The target was a universal stress protein from Bilophila.

Target sequence: MEVKKILCAVDLEDTIAPSVEYAKMMASMTGASILVAYVIPAHTPYEDVYLSVNNQPNEVNNPNETIQKSMNALLAEQFAGMDATGVILVGRPSEELVKLAEEKGANLIVMGTHGRAGFDRLLFGSVAHEVVRAAPCPVMTVRPLMPKK

Starting minibinder sequence: MKKVKVEVYFEAGGYQVSLPALLLVDEGEEVDPFLDLEKFNFSKKNKEIEKELYETKEFFEKILKKYAEEKEKKNQ

Structure prediction before any mutation:
Amino acid sequence: MEVKKILCAVDLEDTIAPSVEYAKMMASMTGASILVAYVIPAHTPYEDVYLSVNNQPNEVNNPNETIQKSMNALLAEQFAGMDATGVILVGRPSEELVKLAEEKGANLIVMGTHGRAGFDRLLFGSVAHEVVRAAPCPVMTVRPLMPKK
Amino acid sequence: MKKVKVEVYFEAGGYQVSLPALLLVDEGEEVDPFLDLEKFNFSKKNKEIEKELYETKEFFEKILKKYAEEKEKKNQ
């Protein structure tokens, strides 16, 4: 098994991203490059409301700018000196992550099982399973250990 | 005989790693779509995928064990 490109799925709304630690660890041990991906869910009504009402010139509440700033900060703070690239996608998380992995030739996907708010619900119930089922490569998820066999 | 897509999981270094797998299963048989690698009894026709899954598990075990040992040394 060779790992040359890692897709690291992140939740930019969470200051703790366990997928980041594992992607960095795997990259350091394998020499792989990293794609850091955040998917904006296309149908989150609560997020759409914030986007619609925060067009005031004196506030930097443009969600695309805020998300981009969060991605840039993550890359600078966690991936400095590493071969890492940030990607922001819009759509269904499982579909966009698998599509990106296929298009970029990812050999490993790293994603958390928990996140904040909407991401937590998606990863806990279905997104991780949908990614594993459709992925072109192994998926590393962070979960508590299973009980002893 | 039918092909069934499953999620196979194993523990390595305190973390769960999951892989997609395509198993050959007898007609009329049901298989849990979420399989523990160490507890599942692979049939003879699935020996190649079993070998690949265990090779993957060993790869992750080596890396995660080494990382955990290095992290413990830094905490002391």
């Amino acid at each position: 098994m060779e790992v040359k490109k890692i897709l690291c799925a992140v939740d930019l709304e969470d200051t703790i991203a366990p997928s980041v630690e594992y992607a960095k660890m795997m990259a350091s041990m394998t020499g792989a490059s990293i794609l850091v991906a955040y998917v904006i869910p296309a149908h989150t009504p609560y997020e759409d409301v914030y986007l619609s009402v925060n067009n005031q010139p004196n506030e930097v509440n443009n969600p695309n700018e805020t998300i981009q700033k969060s991605m840039n900060a993550l890359l600078a703070e966690q991936f400095a000196g590493m071969d890492a690239t940030g990607v922001i996608l819009v759509g269904r998380p499982s579909e966009e992550l698998v599509k990106l992995a296929e298009e970029k030739g990812a050999n490993l996907i790293v994603m958390g099982t928990h996140g904040r708010a909407g991401f937590d619900r998606l990863l806990f119930g279905s997104v991780a399973h949908e990614v594993v089922r459709a992925a072109p490569c192994p998926v590393m998820t962070v979960r508590p250990l299973m009980p002893k066999k | 005989m039918k092909k069934v897509k499953v999620e196979v999981y194993f523990e390595a270094g305190g973390y769960q790693v999951s892989l997609p797998a395509l198993l050959l299963v007898d007609e009329g048989e049901e298989v849990d779509p979420f399989l523990d690698l160490e507890k599942f009894n692979f049939s003879k026709k699935n020996k190649e995928i079993e070998k690949e899954l265990y090779e993957t598990k060993e790869f992750f075990e080596k890396i995660l064990k080494k990382y955990a040992e290095e992290k413990e040394k830094k905490n002391q």

All structures and binding outcomes described here were computed, and none was measured.

## Round 1: K5Q

K5, on the binder's first strand, lay against target R133 and hydrogen-bonded to its backbone. With K5Q, predicted affinity was about the same, and the starting sequence remained the working design. Glutamine kept the packing but lost the hydrogen bond, suggesting that this bond contributed little.

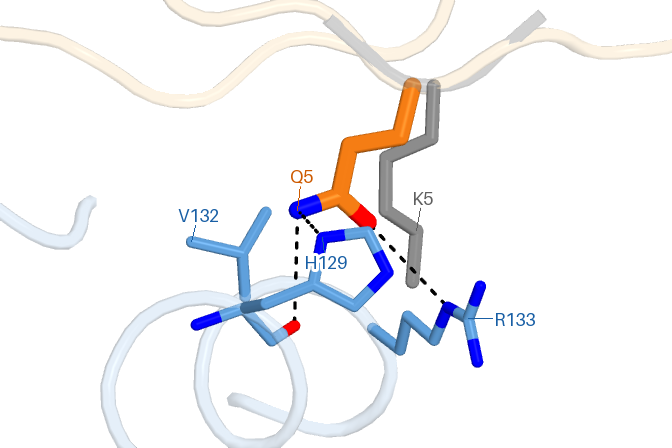
K5Q near target H129, V132 and R133, with the old binder overlaid on the new pose (old side chain gray, new one orange, target residues blue). In every panel, a dashed line is a polar contact in that particular model; the description keeps to bonds found in a majority of the models.

## Round 2: L19S

L19S shortened a residue on the binder's second strand that rested on target P138. Predicted affinity hardly moved, and the replacement was not kept. Serine only grazed target V132 and P138, while binder P20 gained contact with target C137. The leucine's bulk appeared dispensable.

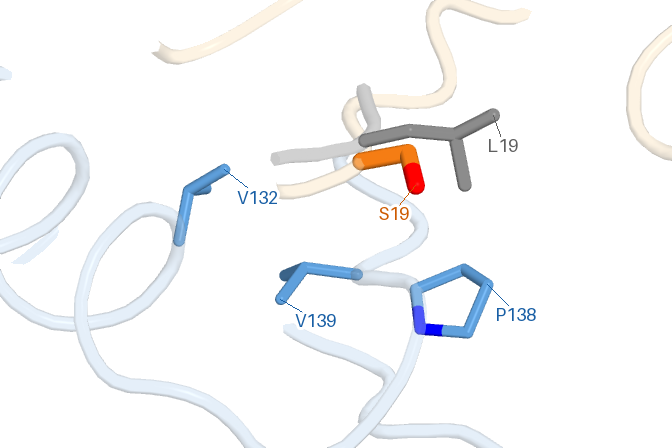
L19S with target V132, P138 and V139.

## Round 3: S18L

Binder S18, on the second strand, touched target V132 and shared a backbone hydrogen bond with target V139. S18L left predicted affinity essentially unchanged and was set aside. Leucine preserved both interactions and also reached target F124 and T141, while binder E7 gained a salt bridge to target R133. The backbone pairing, available to either residue, may have mattered more than the added contacts.

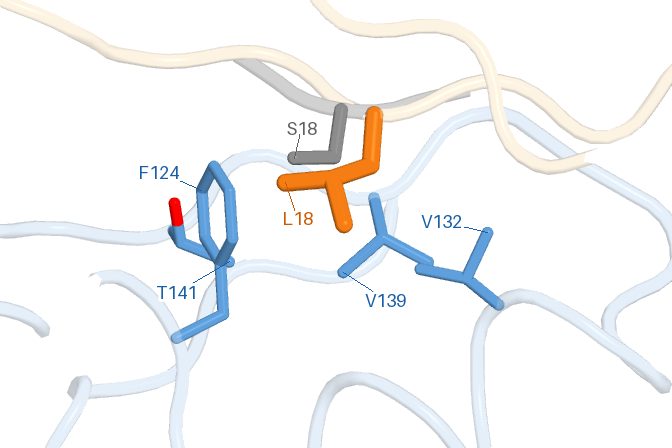
S18L with target F124, V132, V139 and T141.

## Round 4: V17M

V17M lengthened a second-strand side chain that only brushed target V139 and M140. Predicted affinity was similar, so valine stayed. Methionine settled against target M140, and binder F60 reached target P138, but this extra nonpolar contact seemed to offer no net benefit.

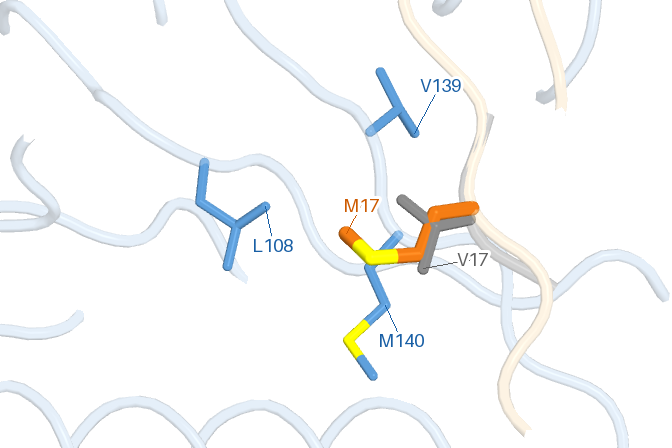
V17M with target L108, V139 and M140.

## Round 5: I63Y

On the binder's helix, I63 sat against the target's helical residues M26 and M29. I63Y lowered predicted affinity and was rejected. The variant could not be placed reliably on the target, leaving its contacts unknown. A large ring with a polar hydroxyl may have fitted poorly against the methionines.

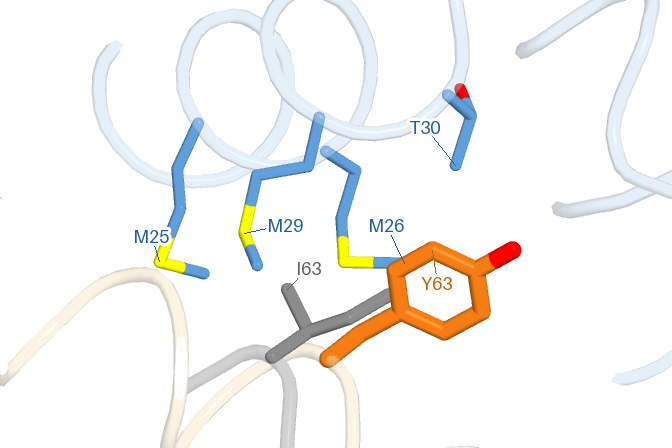
I63Y with target M25, M26, M29 and T30.

## Round 6: L19Q

L19Q put a polar amide in place of the second-strand leucine touching target P138. No appreciable change in predicted affinity followed, and leucine was retained. Glutamine still lay against target P138, which binder F60 now also touched. As with serine, the result suggested that position 19 did not require a hydrophobic side chain.

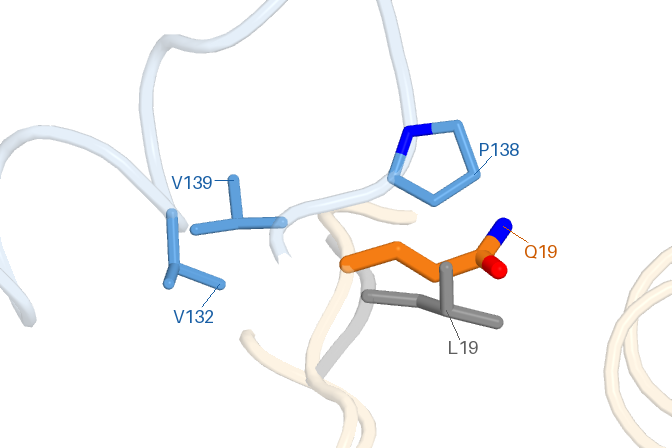
L19Q with target V132, P138 and V139.

## Round 7: I63W

I63W replaced the helix isoleucine that contacted target M26 and M29. Predicted affinity was lower than for the working design, which was kept. No dependable binding arrangement emerged. Together with the tyrosine result, this suggested that the site accommodated a compact aliphatic group better than a bulky aromatic one.

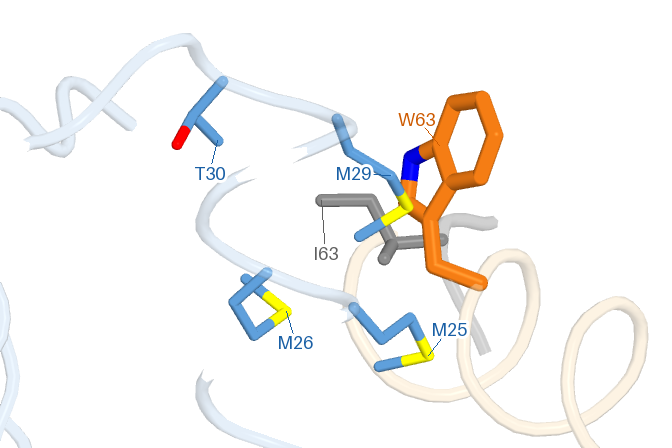
I63W with target M25, M26, M29 and T30.

## Round 8: F34H

F34, on the binder's third strand, leaned on H129 in a target helix. F34H gave comparable predicted affinity and was not adopted. The smaller, more polar ring made only marginal contact with target H129, implying that close packing there contributed little.

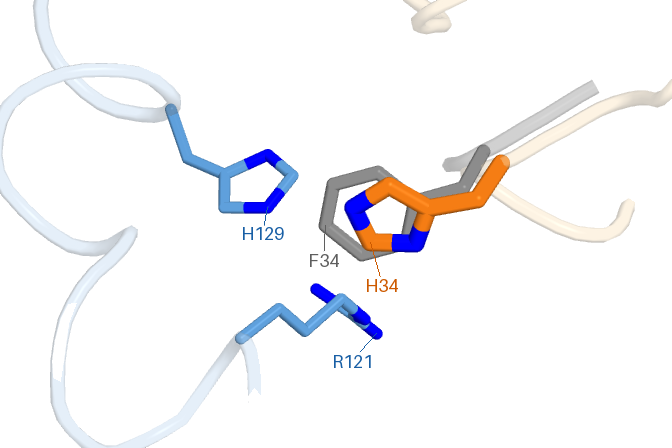
F34H with target R121 and H129.

## Round 9: E38K

E38K reversed the charge of a binder loop residue with no consistent target contact. Predicted affinity held steady, and the working design stood. Lysine formed no lasting contact either, so the position probably lay too far from the interface for its charge to matter.

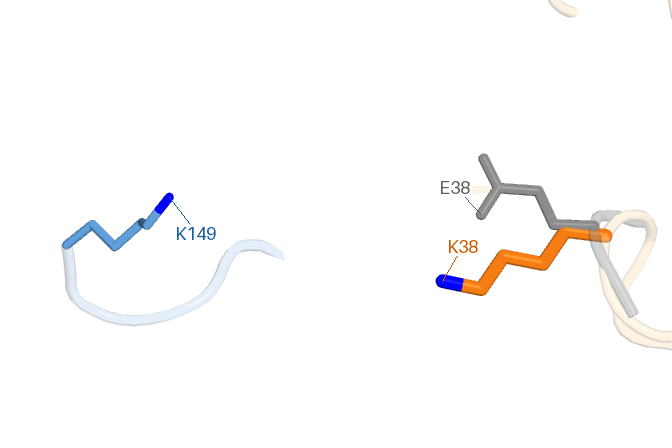
E38K with target K149.

## Round 10: Y67V

Binder Y67, on the helix, rested against target M25. After Y67V, predicted affinity was lower, so tyrosine stayed. The modelled complex was too uncertain to assign contacts. Valine may have been too short to reach the methionine, and its β-branched shape is also less favorable in a helix.

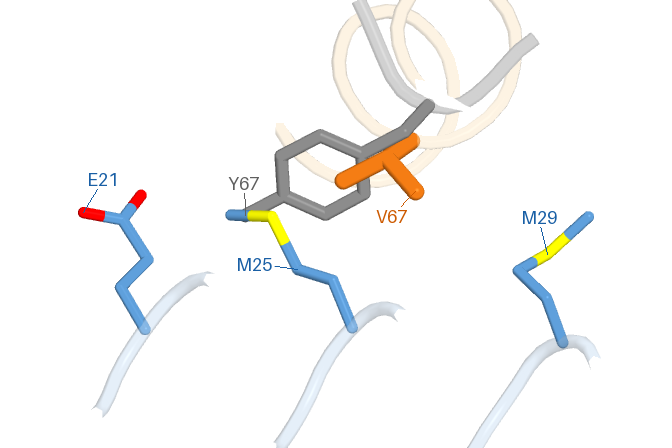
Y67V with target E21, M25 and M29.

## Round 11: F34S

F34S removed the third-strand ring that lay against target H129. The variant roughly matched the working design in predicted affinity and was not carried forward. Serine had no persistent target contact, strengthening the inference from histidine that this ring was not essential.

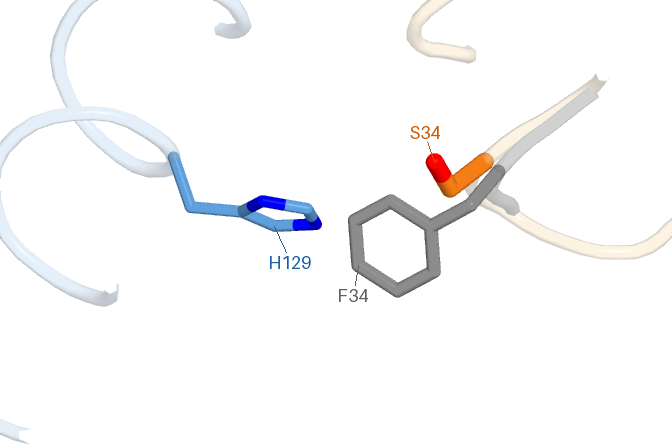
F34S with target H129.

## Round 12: G13E

G13, in the loop between the binder's first two strands, had no stable contact with the target. Predicted affinity was higher with G13E, which became the working design. Glutamate made no steady contact itself. Elsewhere, binder K5 gained a backbone hydrogen bond to target R133, and binder Y15 and F60 reached target M25 and P138, respectively. Direct contacts did not explain the gain, although replacing a flexible glycine may have steadied the loop and its flanking strands.

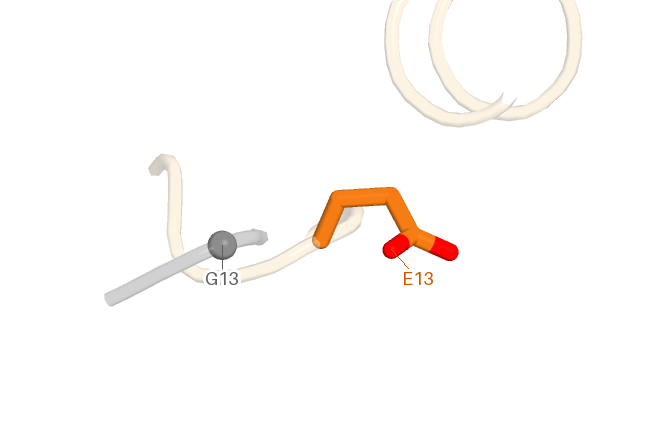
G13E, with no target residue close enough to be drawn.

## Round 13: E7A

In the G13E design, first-strand E7 hydrogen-bonded to target H129 and touched target V132. E7A produced much higher predicted affinity, making E7A/G13E the working design. Alanine kept the V132 contact and gave up the hydrogen bond. Binder K5 gained a hydrogen bond to the backbone of target A134, binder E11 formed a salt bridge with target R143, and binder P20 met target C137. Holding a charged group beside a nonpolar valine may have cost more than the hydrogen bond repaid, whereas a methyl group could sit there easily.

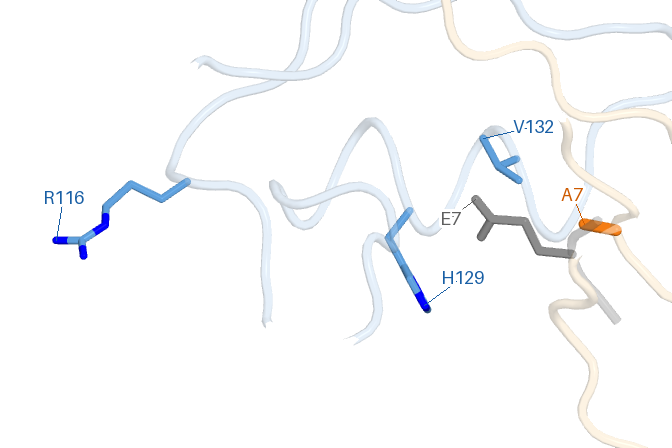
E7A with target R116, H129 and V132.

## Round 14: Y15V

Y15V changed a second-strand residue that by now contacted target Y22, M25 and M140. Predicted affinity was far higher, and the replacement joined E7A/G13E in the working design. Valine retained target Y22 and M140 but no longer reached M25. Binder V17 gained packing against target M140, binder I63 picked up target M25, and binder L64 shifted from target M25 to Y22. Valine suits β-strands, and its smaller size may have let the binder's strand and helix settle more snugly onto this hydrophobic patch.

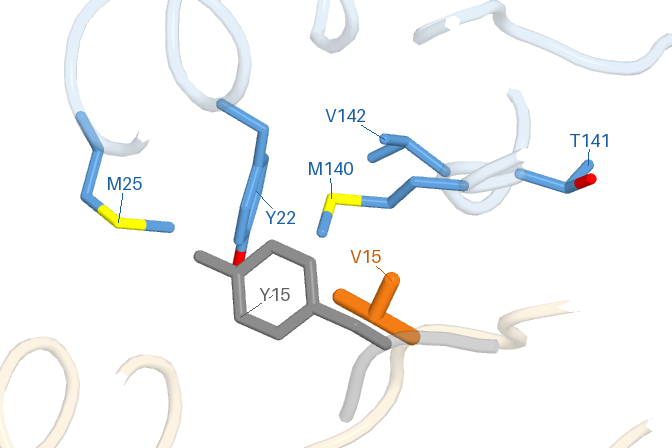
Y15V with target Y22, M25, M140, T141 and V142.

## Round 15: Q16V

Binder Q16, on the second strand, was paired with target T141 through a backbone hydrogen bond. Q16V made little difference to predicted affinity and was left out. Valine preserved the pairing, added a backbone hydrogen bond to target T141 and touched target F124, while binder Y9 reached target L123. As at position 18, the main chain seemed more important than the side chain.

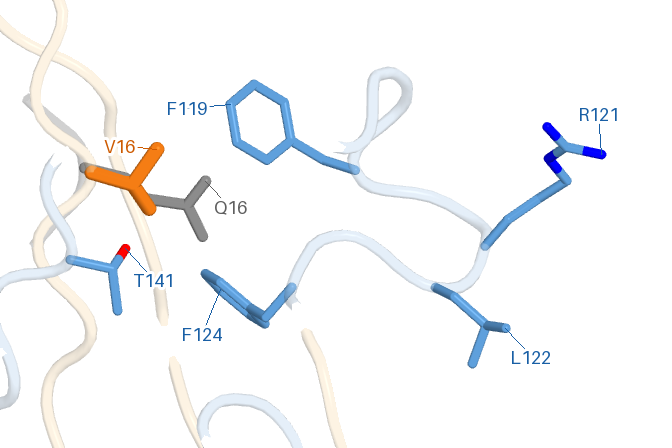
Q16V with target F119, R121, L122, F124 and T141.

## Round 16: K66M

K66M removed the charge from a binder helix residue lying against target M29. Predicted affinity stayed about level, and lysine was kept. Methionine touched the same residue, suggesting that the aliphatic portion of lysine already supplied the useful contact.

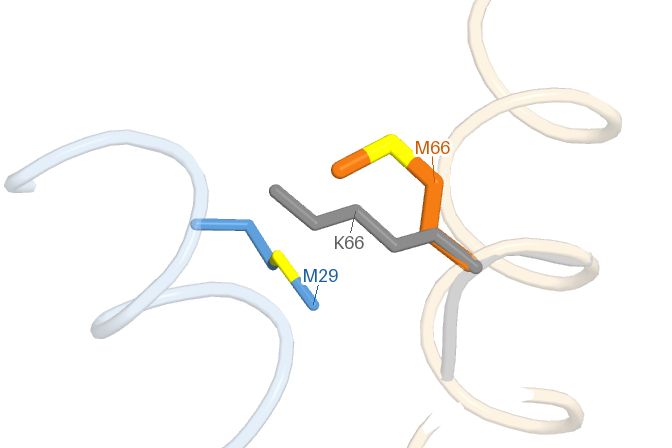
K66M with target M29.

## Final design

The best design was E7A/G13E/Y15V, with a confidently modelled interface and far higher predicted affinity than the starting design.

Final sequence: MKKVKVAVYFEAEGVQVSLPALLLVDEGEEVDPFLDLEKFNFSKKNKEIEKELYETKEFFEKILKKYAEEKEKKNQ

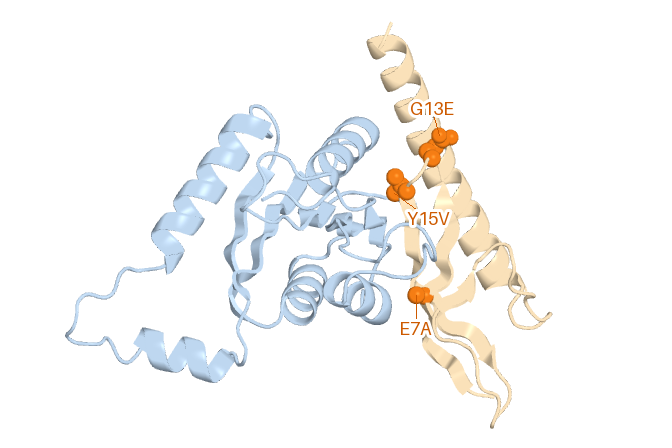
The whole final complex, with the target pale blue, the binder pale orange and side chains that differ from the start as orange spheres.

## What the predictions favored

The predictions favored a binder that paired one strand with the target's strand and covered the adjoining hydrophobic surface with a helix. Binder Q16 and S18 supplied the backbone hydrogen bonds to target T141 and V139, and hydrophobic replacements at either position brought no clear gain. Nearby, small nonpolar side chains were preferred: alanine at binder position 7 against target V132, and valine at position 15 against target Y22 and M140. Glutamate was favored over glycine at loop position 13, probably through an indirect effect.

On the binder's helix, isoleucine was preferred at position 63, against target M25, M26 and M29. Tyrosine was preferred at position 67, where it finally covered target E21, Y22 and M25 and hydrogen-bonded to E21. Binder F59, F60 and L64 added hydrophobic contacts, and binder K71 formed a salt bridge with target E21, but these positions were not varied. Binder positions 5, 17, 19, 34, 38 and 66 tolerated the replacements tried.

The predictions argued against glutamate at binder position 7, tyrosine at 15, large aromatics at 63 and valine at 67. Overall, they favored side chains matched in size and polarity to their sites over those that merely added contacts.